Nanobody edits against the HPr domain of Escherichia coli multiphosphoryl transfer protein 2

Target HPr domain: ALIVEFICELPNGVHARPASHVETLCNTFSSQIEWHNLRTDRKGNAKSALALIGTDTLAGDNCQLLISGADEQEAHQRLSQWLRDEFPHC

Starting nanobody (VHH): QWQLVESGGGLVQAGGSLRLSCTASGFTFSNLATGWYRQTAGNEREWVAFITSRGITDYADSVKGRFTISRDNAKNTVYLQMNSLKPEDTAVYYCATVDPNNPSLVSWGQGTPVTVSS

In silico complex, binder last:
Amino acid sequence: ALIVEFICELPNGVHARPASHVETLCNTFSSQIEWHNLRTDRKGNAKSALALIGTDTLAGDNCQLLISGADEQEAHQRLSQWLRDEFPHC
Amino acid sequence: QWQLVESGGGLVQAGGSLRLSCTASGFTFSNLATGWYRQTAGNEREWVAFITSRGITDYADSVKGRFTISRDNAKNTVYLQMNSLKPEDTAVYYCATVDPNNPSLVSWGQGTPVTVSS
Repeated sequence: ALIVEFICELPNGVHARPASHVETLCNTFSSQIEWHNLRTDRKGNAKSALALIGTDTLAGDNCQLLISGADEQEAHQRLSQWLRDEFPHC
Repeated sequence: QWQLVESGGGLVQAGGSLRLSCTASGFTFSNLATGWYRQTAGNEREWVAFITSRGITDYADSVKGRFTISRDNAKNTVYLQMNSLKPEDTAVYYCATVDPNNPSLVSWGQGTPVTVSS
């Protein structure tokens, strides 16, 4: 299993549009991907926009993705890059 | 046991309105993110509206300004008010919520069909 650590930089947090983008990207991988909001201690399946919204993630929250599966190396690389380069603009 | 029960679907003419209800039994919506999805034949289920545990709402672009999601905690019910309906809104509408026993999962209702005739 692999972990991506990041801070949510979205000014309005994880609402429907950012959650939908995370859901779409995560569904391209066979690995299980769990979003963990360290402030709220809520976890959600990153392949579900509703579960992501349920983590109550706000701007500045420390978060982790837990990635486990056959393509976990590819998923880790792609998600790490996407969270850095694209996620803040969602 | 807990369950989600949708109601309020039906046949309506274009330009009309419907109000969908999703009532939970066996658990309380107040701490659970809840949403409405819809699905047409041969297509993937698409999200329509979400409401967070704090009551913050969000909508798909195709329904903004026409649909309103709301929650009535006294009735343990989430609503979708659908105004200015169009034939392209024809779908089976599903209520969904974060599973109260396993927050990594999503629980779904059985769906309520909506048909908008021209």

Residues are numbered sequentially along each chain, without an antibody numbering scheme. The target site comprised a nonpolar helical patch (A16, A49, L50, A51, I53, G54), more polar strands (E34 and R42 through N45), and loop residues including H15, D56 and L58. In the starting binder, F50 of CDR2 covered much of the patch, supported by A33, W47, T52, V98 and V106. Binder D58 hydrogen-bonded to the backbone of target A16, and binder D61 formed a salt bridge with target R17.

All structures and effects on binding were computed, not measured, with each verdict resting on how a structure predictor rated the interface. Each candidate was built on and compared with the baseline, the best design up to that point.

1. The edit V98T changed a CDR3 valine that rested against target L50. The candidate was superior by the score and became the baseline. T98 made only light contact with target L50, A51 and G54, so tighter packing did not explain the gain. Threonine has nearly the shape of valine, and its hydroxyl may have suited the local environment or the loop conformation better than a methyl group.

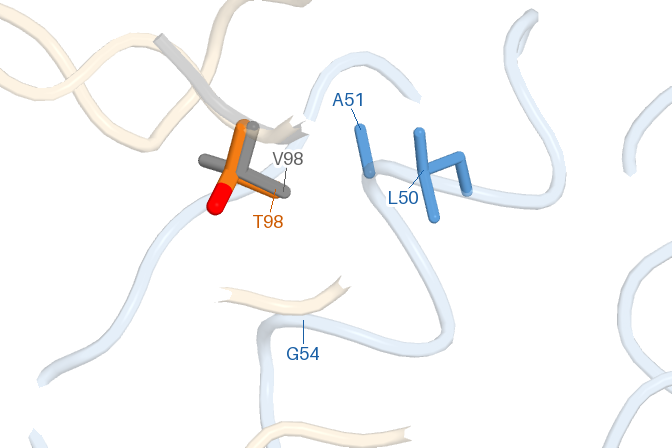
V98T with the old side chain in gray, the new one in orange, and target L50, A51 and G54 in blue. Throughout, dashed lines are the polar contacts of just the one model drawn; the text goes by what most predictions agree on, which may be fewer bonds.

2. S104Q and V106I were made together in CDR3. S104 had lain against target K43 and G44 and shared a backbone hydrogen bond with N45, while V106 had contacted target L50 and A51. The score was essentially unchanged, and the baseline stayed. Both new residues kept those contacts, and Q104 added a hydrogen bond to target E34, while binder W47 lost its bond to target S20. Gains and losses may have offset each other.

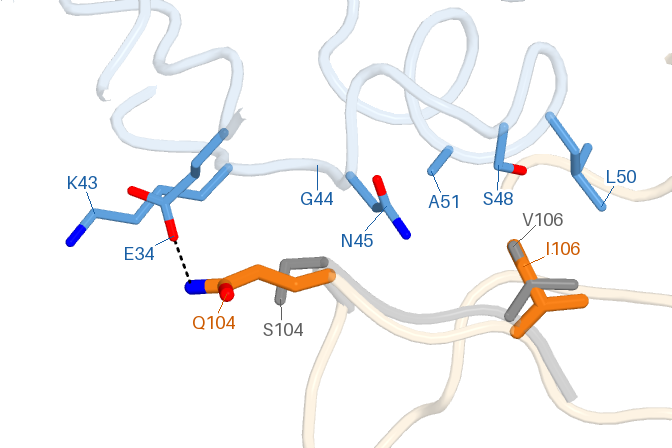
S104Q and V106I beside target E34, K43, G44, N45, S48, L50 and A51.

3. P103E replaced a CDR3 proline that only grazed target K43. This candidate came out about level with the baseline and was set aside. E103 lay against target R42 and K43 and hydrogen-bonded to the K43 backbone, while the bond from binder W47 to target S20 was again lost. An acid complements two basic residues, but competition from water may have left little net benefit.

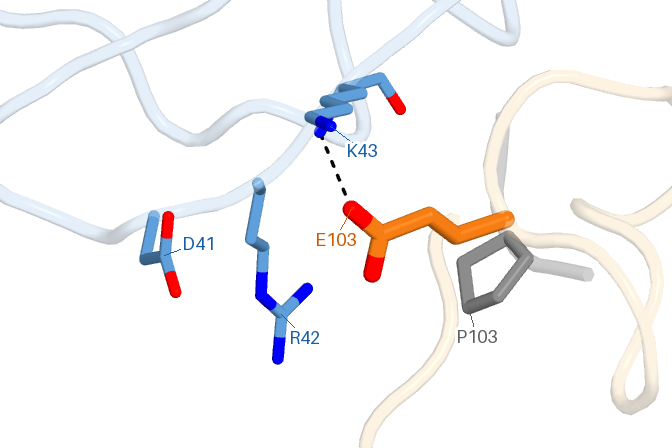
P103E near target D41, R42 and K43.

4. F50I in CDR2 was paired with A96V in CDR3. F50 had spanned target A16, A49, L50 and I53, whereas A96 had scarcely reached L50. By the score the pair was inferior, and it was dropped. V96 now pressed on target L50, but I50 retained only L50 and I53, and binder D58 lost a hydrogen bond to target H15. Losing the broad aromatic face over a nonpolar patch was a plausible cause, although neither edit was tested alone.

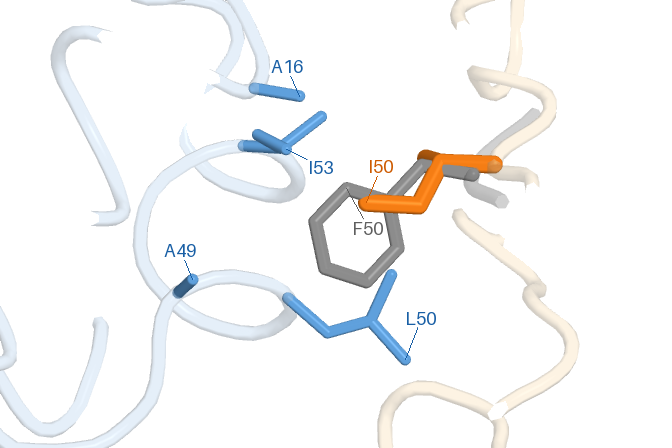
F50I with target A16, A49, L50 and I53.

5. This candidate combined I56N in CDR2 with P103A. I56 had no persistent target contact, and P103 had brushed target K43. The result was inferior by the score, so neither edit was kept. N56 likewise found no stable partner. A103 settled against target E34, K43 and G44 and made a backbone hydrogen bond with N45, while binder V106 came off target L50. CDR3 may have shifted toward the strands at the expense of the helical patch, but the cost could not be assigned to either edit.

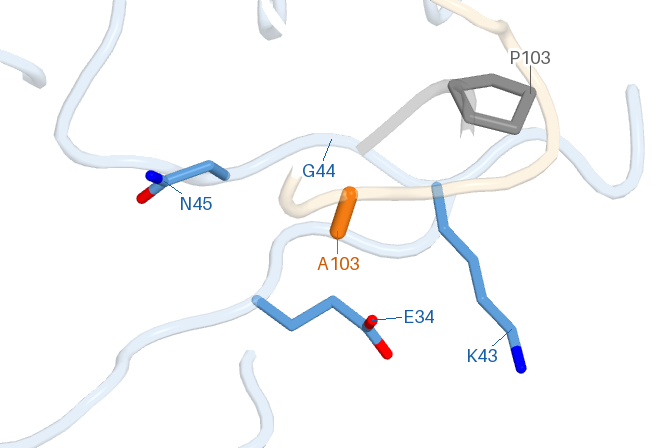
P103A with target E34, K43, G44 and N45, the old binder superimposed on the new pose.

6. P103G removed the same proline, with its glancing contact to target K43. The candidate proved slightly superior by the score and was adopted as the baseline. G103 touched target K43, G44 and A51 only lightly. Glycine allows backbone angles that other residues disfavor, so the small gain may have come from a more relaxed loop.

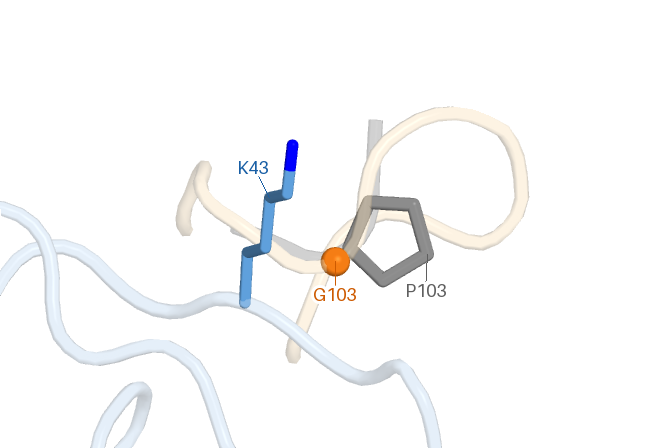
P103G next to target K43.

7. V106F put an aromatic ring in place of the CDR3 valine that sat against target L50 and A51. It was far inferior by the score and was discarded. F106 held no lasting target contact, and binder S104 lost its hydrogen bonds to target E34 and N45. Binder R54 also came near the like-charged target R39. The ring was probably too bulky for the space and displaced the loop.

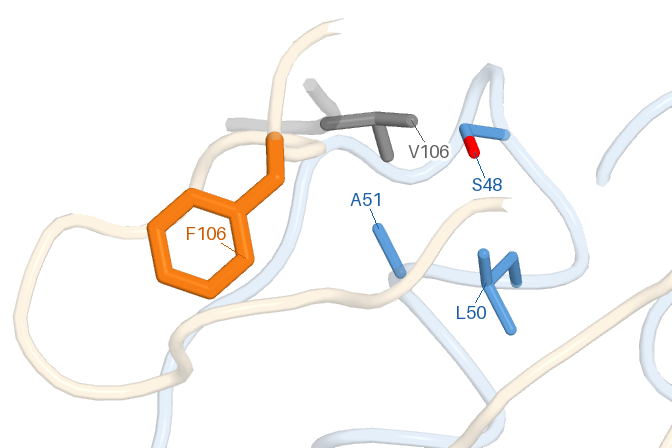
V106F with target S48, L50 and A51.

8. D58I and G103T came together. D58 in CDR2 had contacted target A16 and hydrogen-bonded to its backbone, and G103 had skimmed target K43, G44 and A51. The score placed this candidate as far inferior, leaving the baseline in place. I58 contacted target A16 and I53 but could not form the side-chain hydrogen bond, and T103 only grazed K43. Binder Y37 gained contacts with target L50, yet binder A33 and T52 left target I53, and binder F50 left target A16. This suggested a disturbed interface core, to which either edit could have contributed.

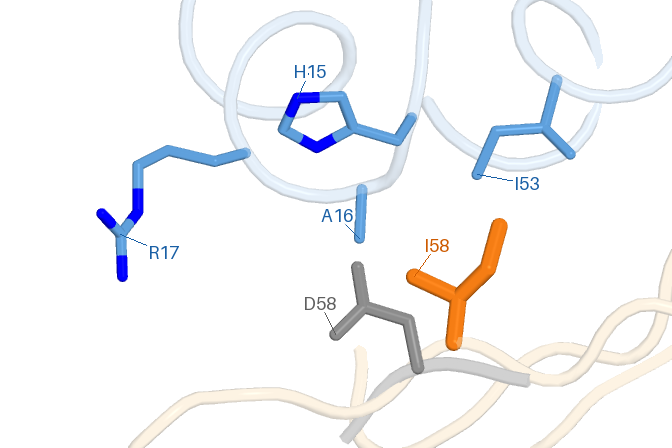
D58I with target H15, A16, R17 and I53.

9. T34V in CDR1 accompanied I56R. T34 had been in marginal contact with target L50, and I56 had no regular partner. The pair was superior by the score and formed the new baseline. V34 remained marginal, and R56 just reached target N12 and L58. Binder T98 gained packing against target A51, and binder S104 traded its backbone-to-backbone bond with target N45 for packing and a side-chain bond to that backbone. Binder T52 and V106 lost some packing. A long, charged residue may have suited the interface rim at position 56, though this candidate alone could not separate the edits.

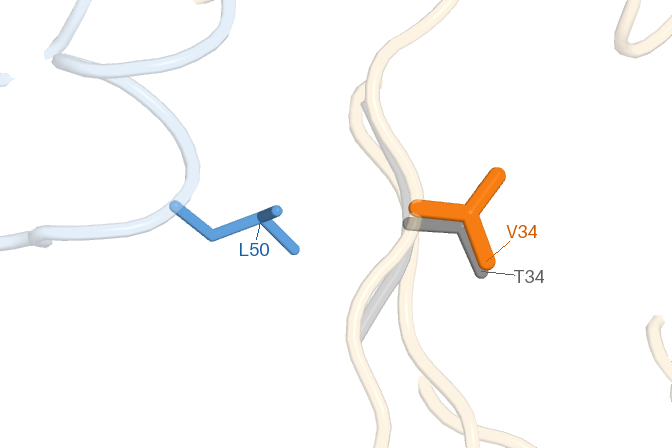
T34V beside target L50.

10. V34T restored threonine where valine had lightly touched target L50. The score hardly moved, and the baseline kept V34. T34 touched L50 just as lightly, while binder W47, T52 and S53 gained contacts with target S20, I53 and R42, respectively. Since the reversal made little difference, I56R was the likely source of the preceding gain.

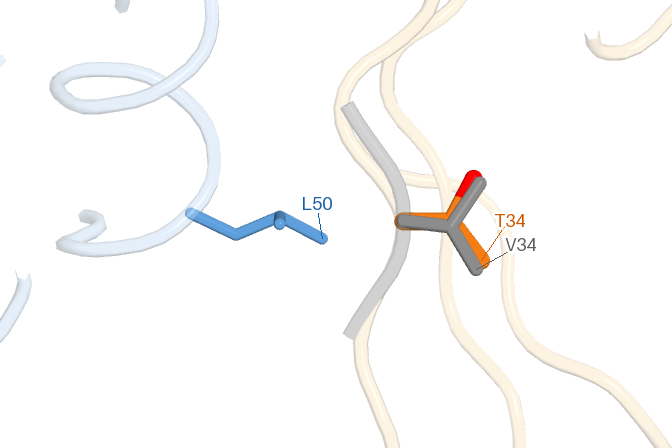
V34T beside target L50.

11. N31S and A33V both changed CDR1, where N31 had grazed target R42 and A33 had rested on target I53. The candidate was inferior by the score and was not kept. The S31 backbone hydrogen-bonded to target R42, and V33 spread across target L50, I53 and G54. However, binder S104 lost its hold on target N45, and binder K64 approached the like-charged target R17. The larger valine may have nudged the binder out of position, although a cost from N31S could not be excluded.

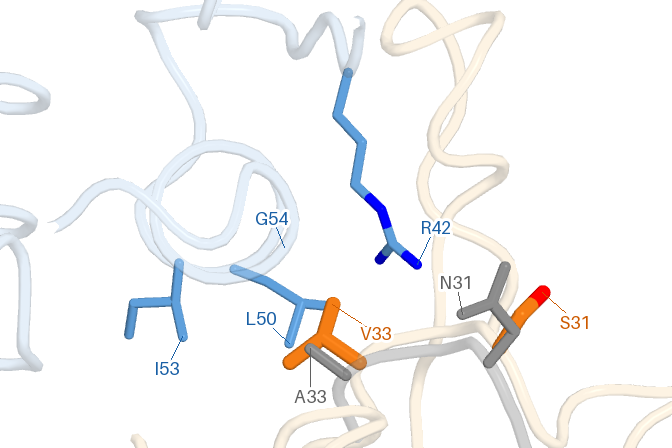
A33V and N31S with target R42, L50, I53 and G54.

12. R54Y replaced a CDR2 arginine that had no consistent target contact in the baseline. Superior by the score, this candidate became the baseline. Y54 lay against target D56, and binder R56 now packed against target H15. The ring probably offered a firmer contact surface than the flexible arginine. It also removed a positive charge that had approached target R39 in some earlier models.

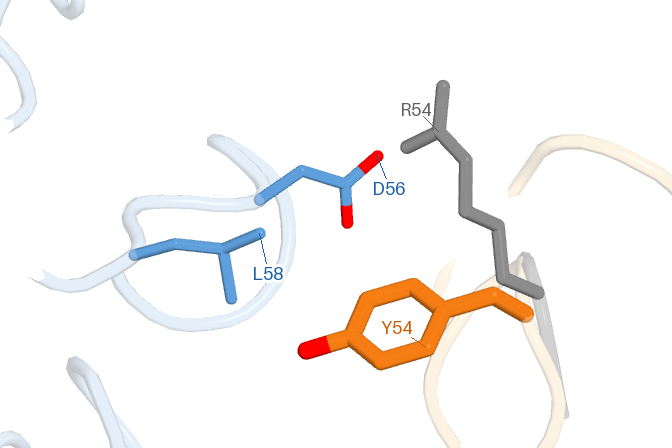
R54Y near target D56 and L58.

13. T98A shortened the CDR3 threonine, which by now sat against target L50 and A51. The edit was inferior by the score, so T98 stayed. A98 reached only target A51, and binder S104 lost its bond and packing with target N45. Alanine seemed too small to span both helical residues and support the loop.

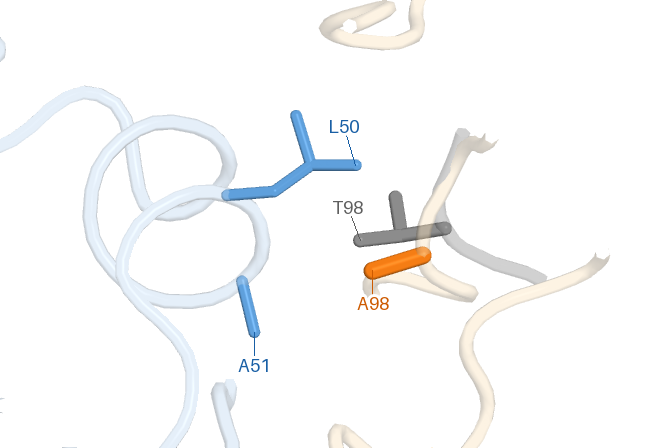
T98A with target L50 and A51.

14. V34W was combined with D58M. V34 had brushed target L50, and D58 had provided packing and a hydrogen bond at target A16. The candidate roughly tied with the baseline and was not carried forward. W34 still made little contact despite its size. M58 lay across target H15, A16 and I53, while binder A33 and R56 lost their packing. Flexible nonpolar contact may have compensated for the missing hydrogen bond, so aspartate did not appear indispensable.

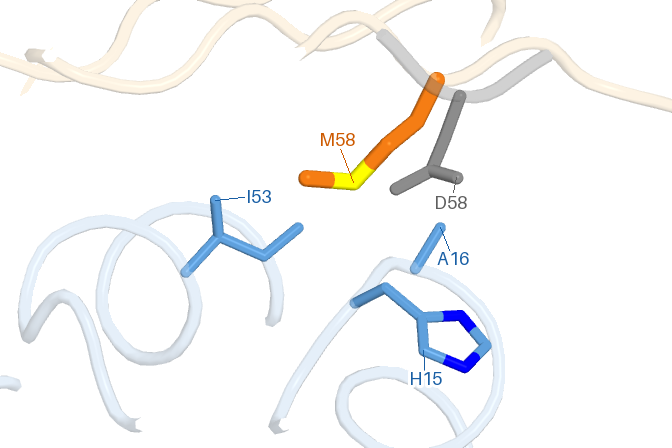
D58M with target H15, A16 and I53.

15. T98V put the original valine back where threonine contacted target L50 and A51. By the score this reversal was inferior, and the baseline stood. V98 contacted the same two residues, but binder S104 lost its bond to target N45 and binder P100 moved against target R42 and K43. In agreement with candidate 1, the hydroxyl appeared to matter, perhaps by influencing how CDR3 lay along the strands.

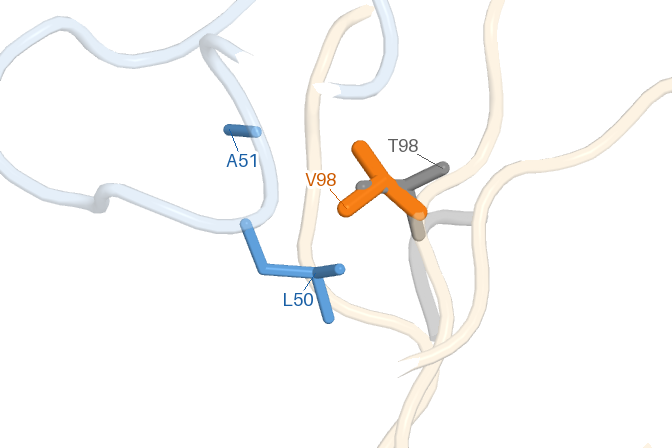
T98V with target L50 and A51.

16. G103A added a methyl group where glycine skimmed target K43, G44, N45 and A51. The candidate was inferior by the score, and G103 was retained. A103 made only faint contacts with target K43, G44 and A51. Binder V106 regained target L50, but binder S104 lost its bond and packing with target N45. Even a small side chain seemed to alter the path of the loop.

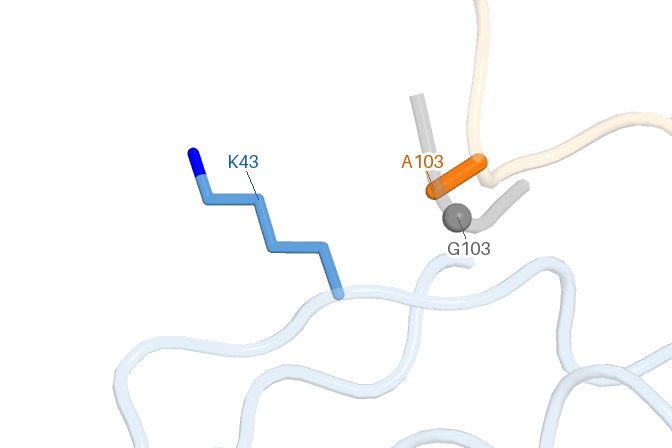
G103A next to target K43.

The best design was candidate 12, carrying T34V, R54Y, I56R, V98T and P103G. It was far superior to the starting nanobody by the score, and its interface was predicted with confidence.

Final nanobody: QWQLVESGGGLVQAGGSLRLSCTASGFTFSNLAVGWYRQTAGNEREWVAFITSYGRTDYADSVKGRFTISRDNAKNTVYLQMNSLKPEDTAVYYCATTDPNNGSLVSWGQGTPVTVSS

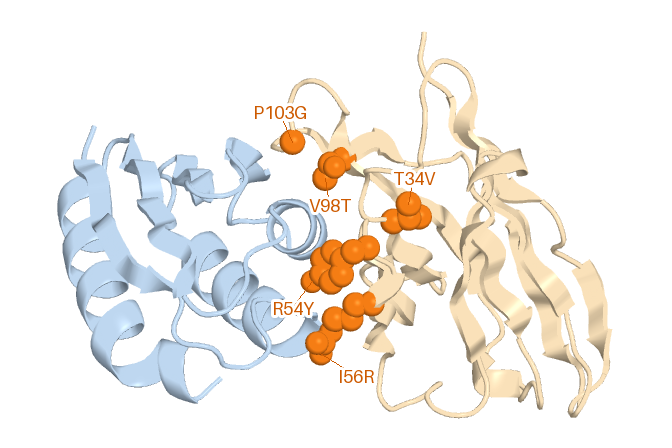
The whole final complex, with the target in pale blue, the binder in pale orange, and side chains that differ from the start as orange spheres.

The predictions favored a binder that covered target A16, L50 and I53 with aromatic F50, flanked by W47 and a small A33. Binder D58 supplied a hydrogen bond to the target A16 backbone, though methionine was tolerated in one pairing. At the rim, they favored tyrosine at binder position 54 against target D56 and arginine at 56 against target H15, while position 34 mattered little. In CDR3 they preferred threonine at 98 over alanine or valine, glycine at 103, and a residue at 104 able to hydrogen-bond with the target N45 backbone.

The clearest thing to avoid for predicted binding was a bulky ring at binder position 106, where valine or isoleucine fitted. F50I, A33V and D58I were also suspect, although each was tested only in a pair. Extra contacts at an edited position often brought no benefit when contacts elsewhere were lost.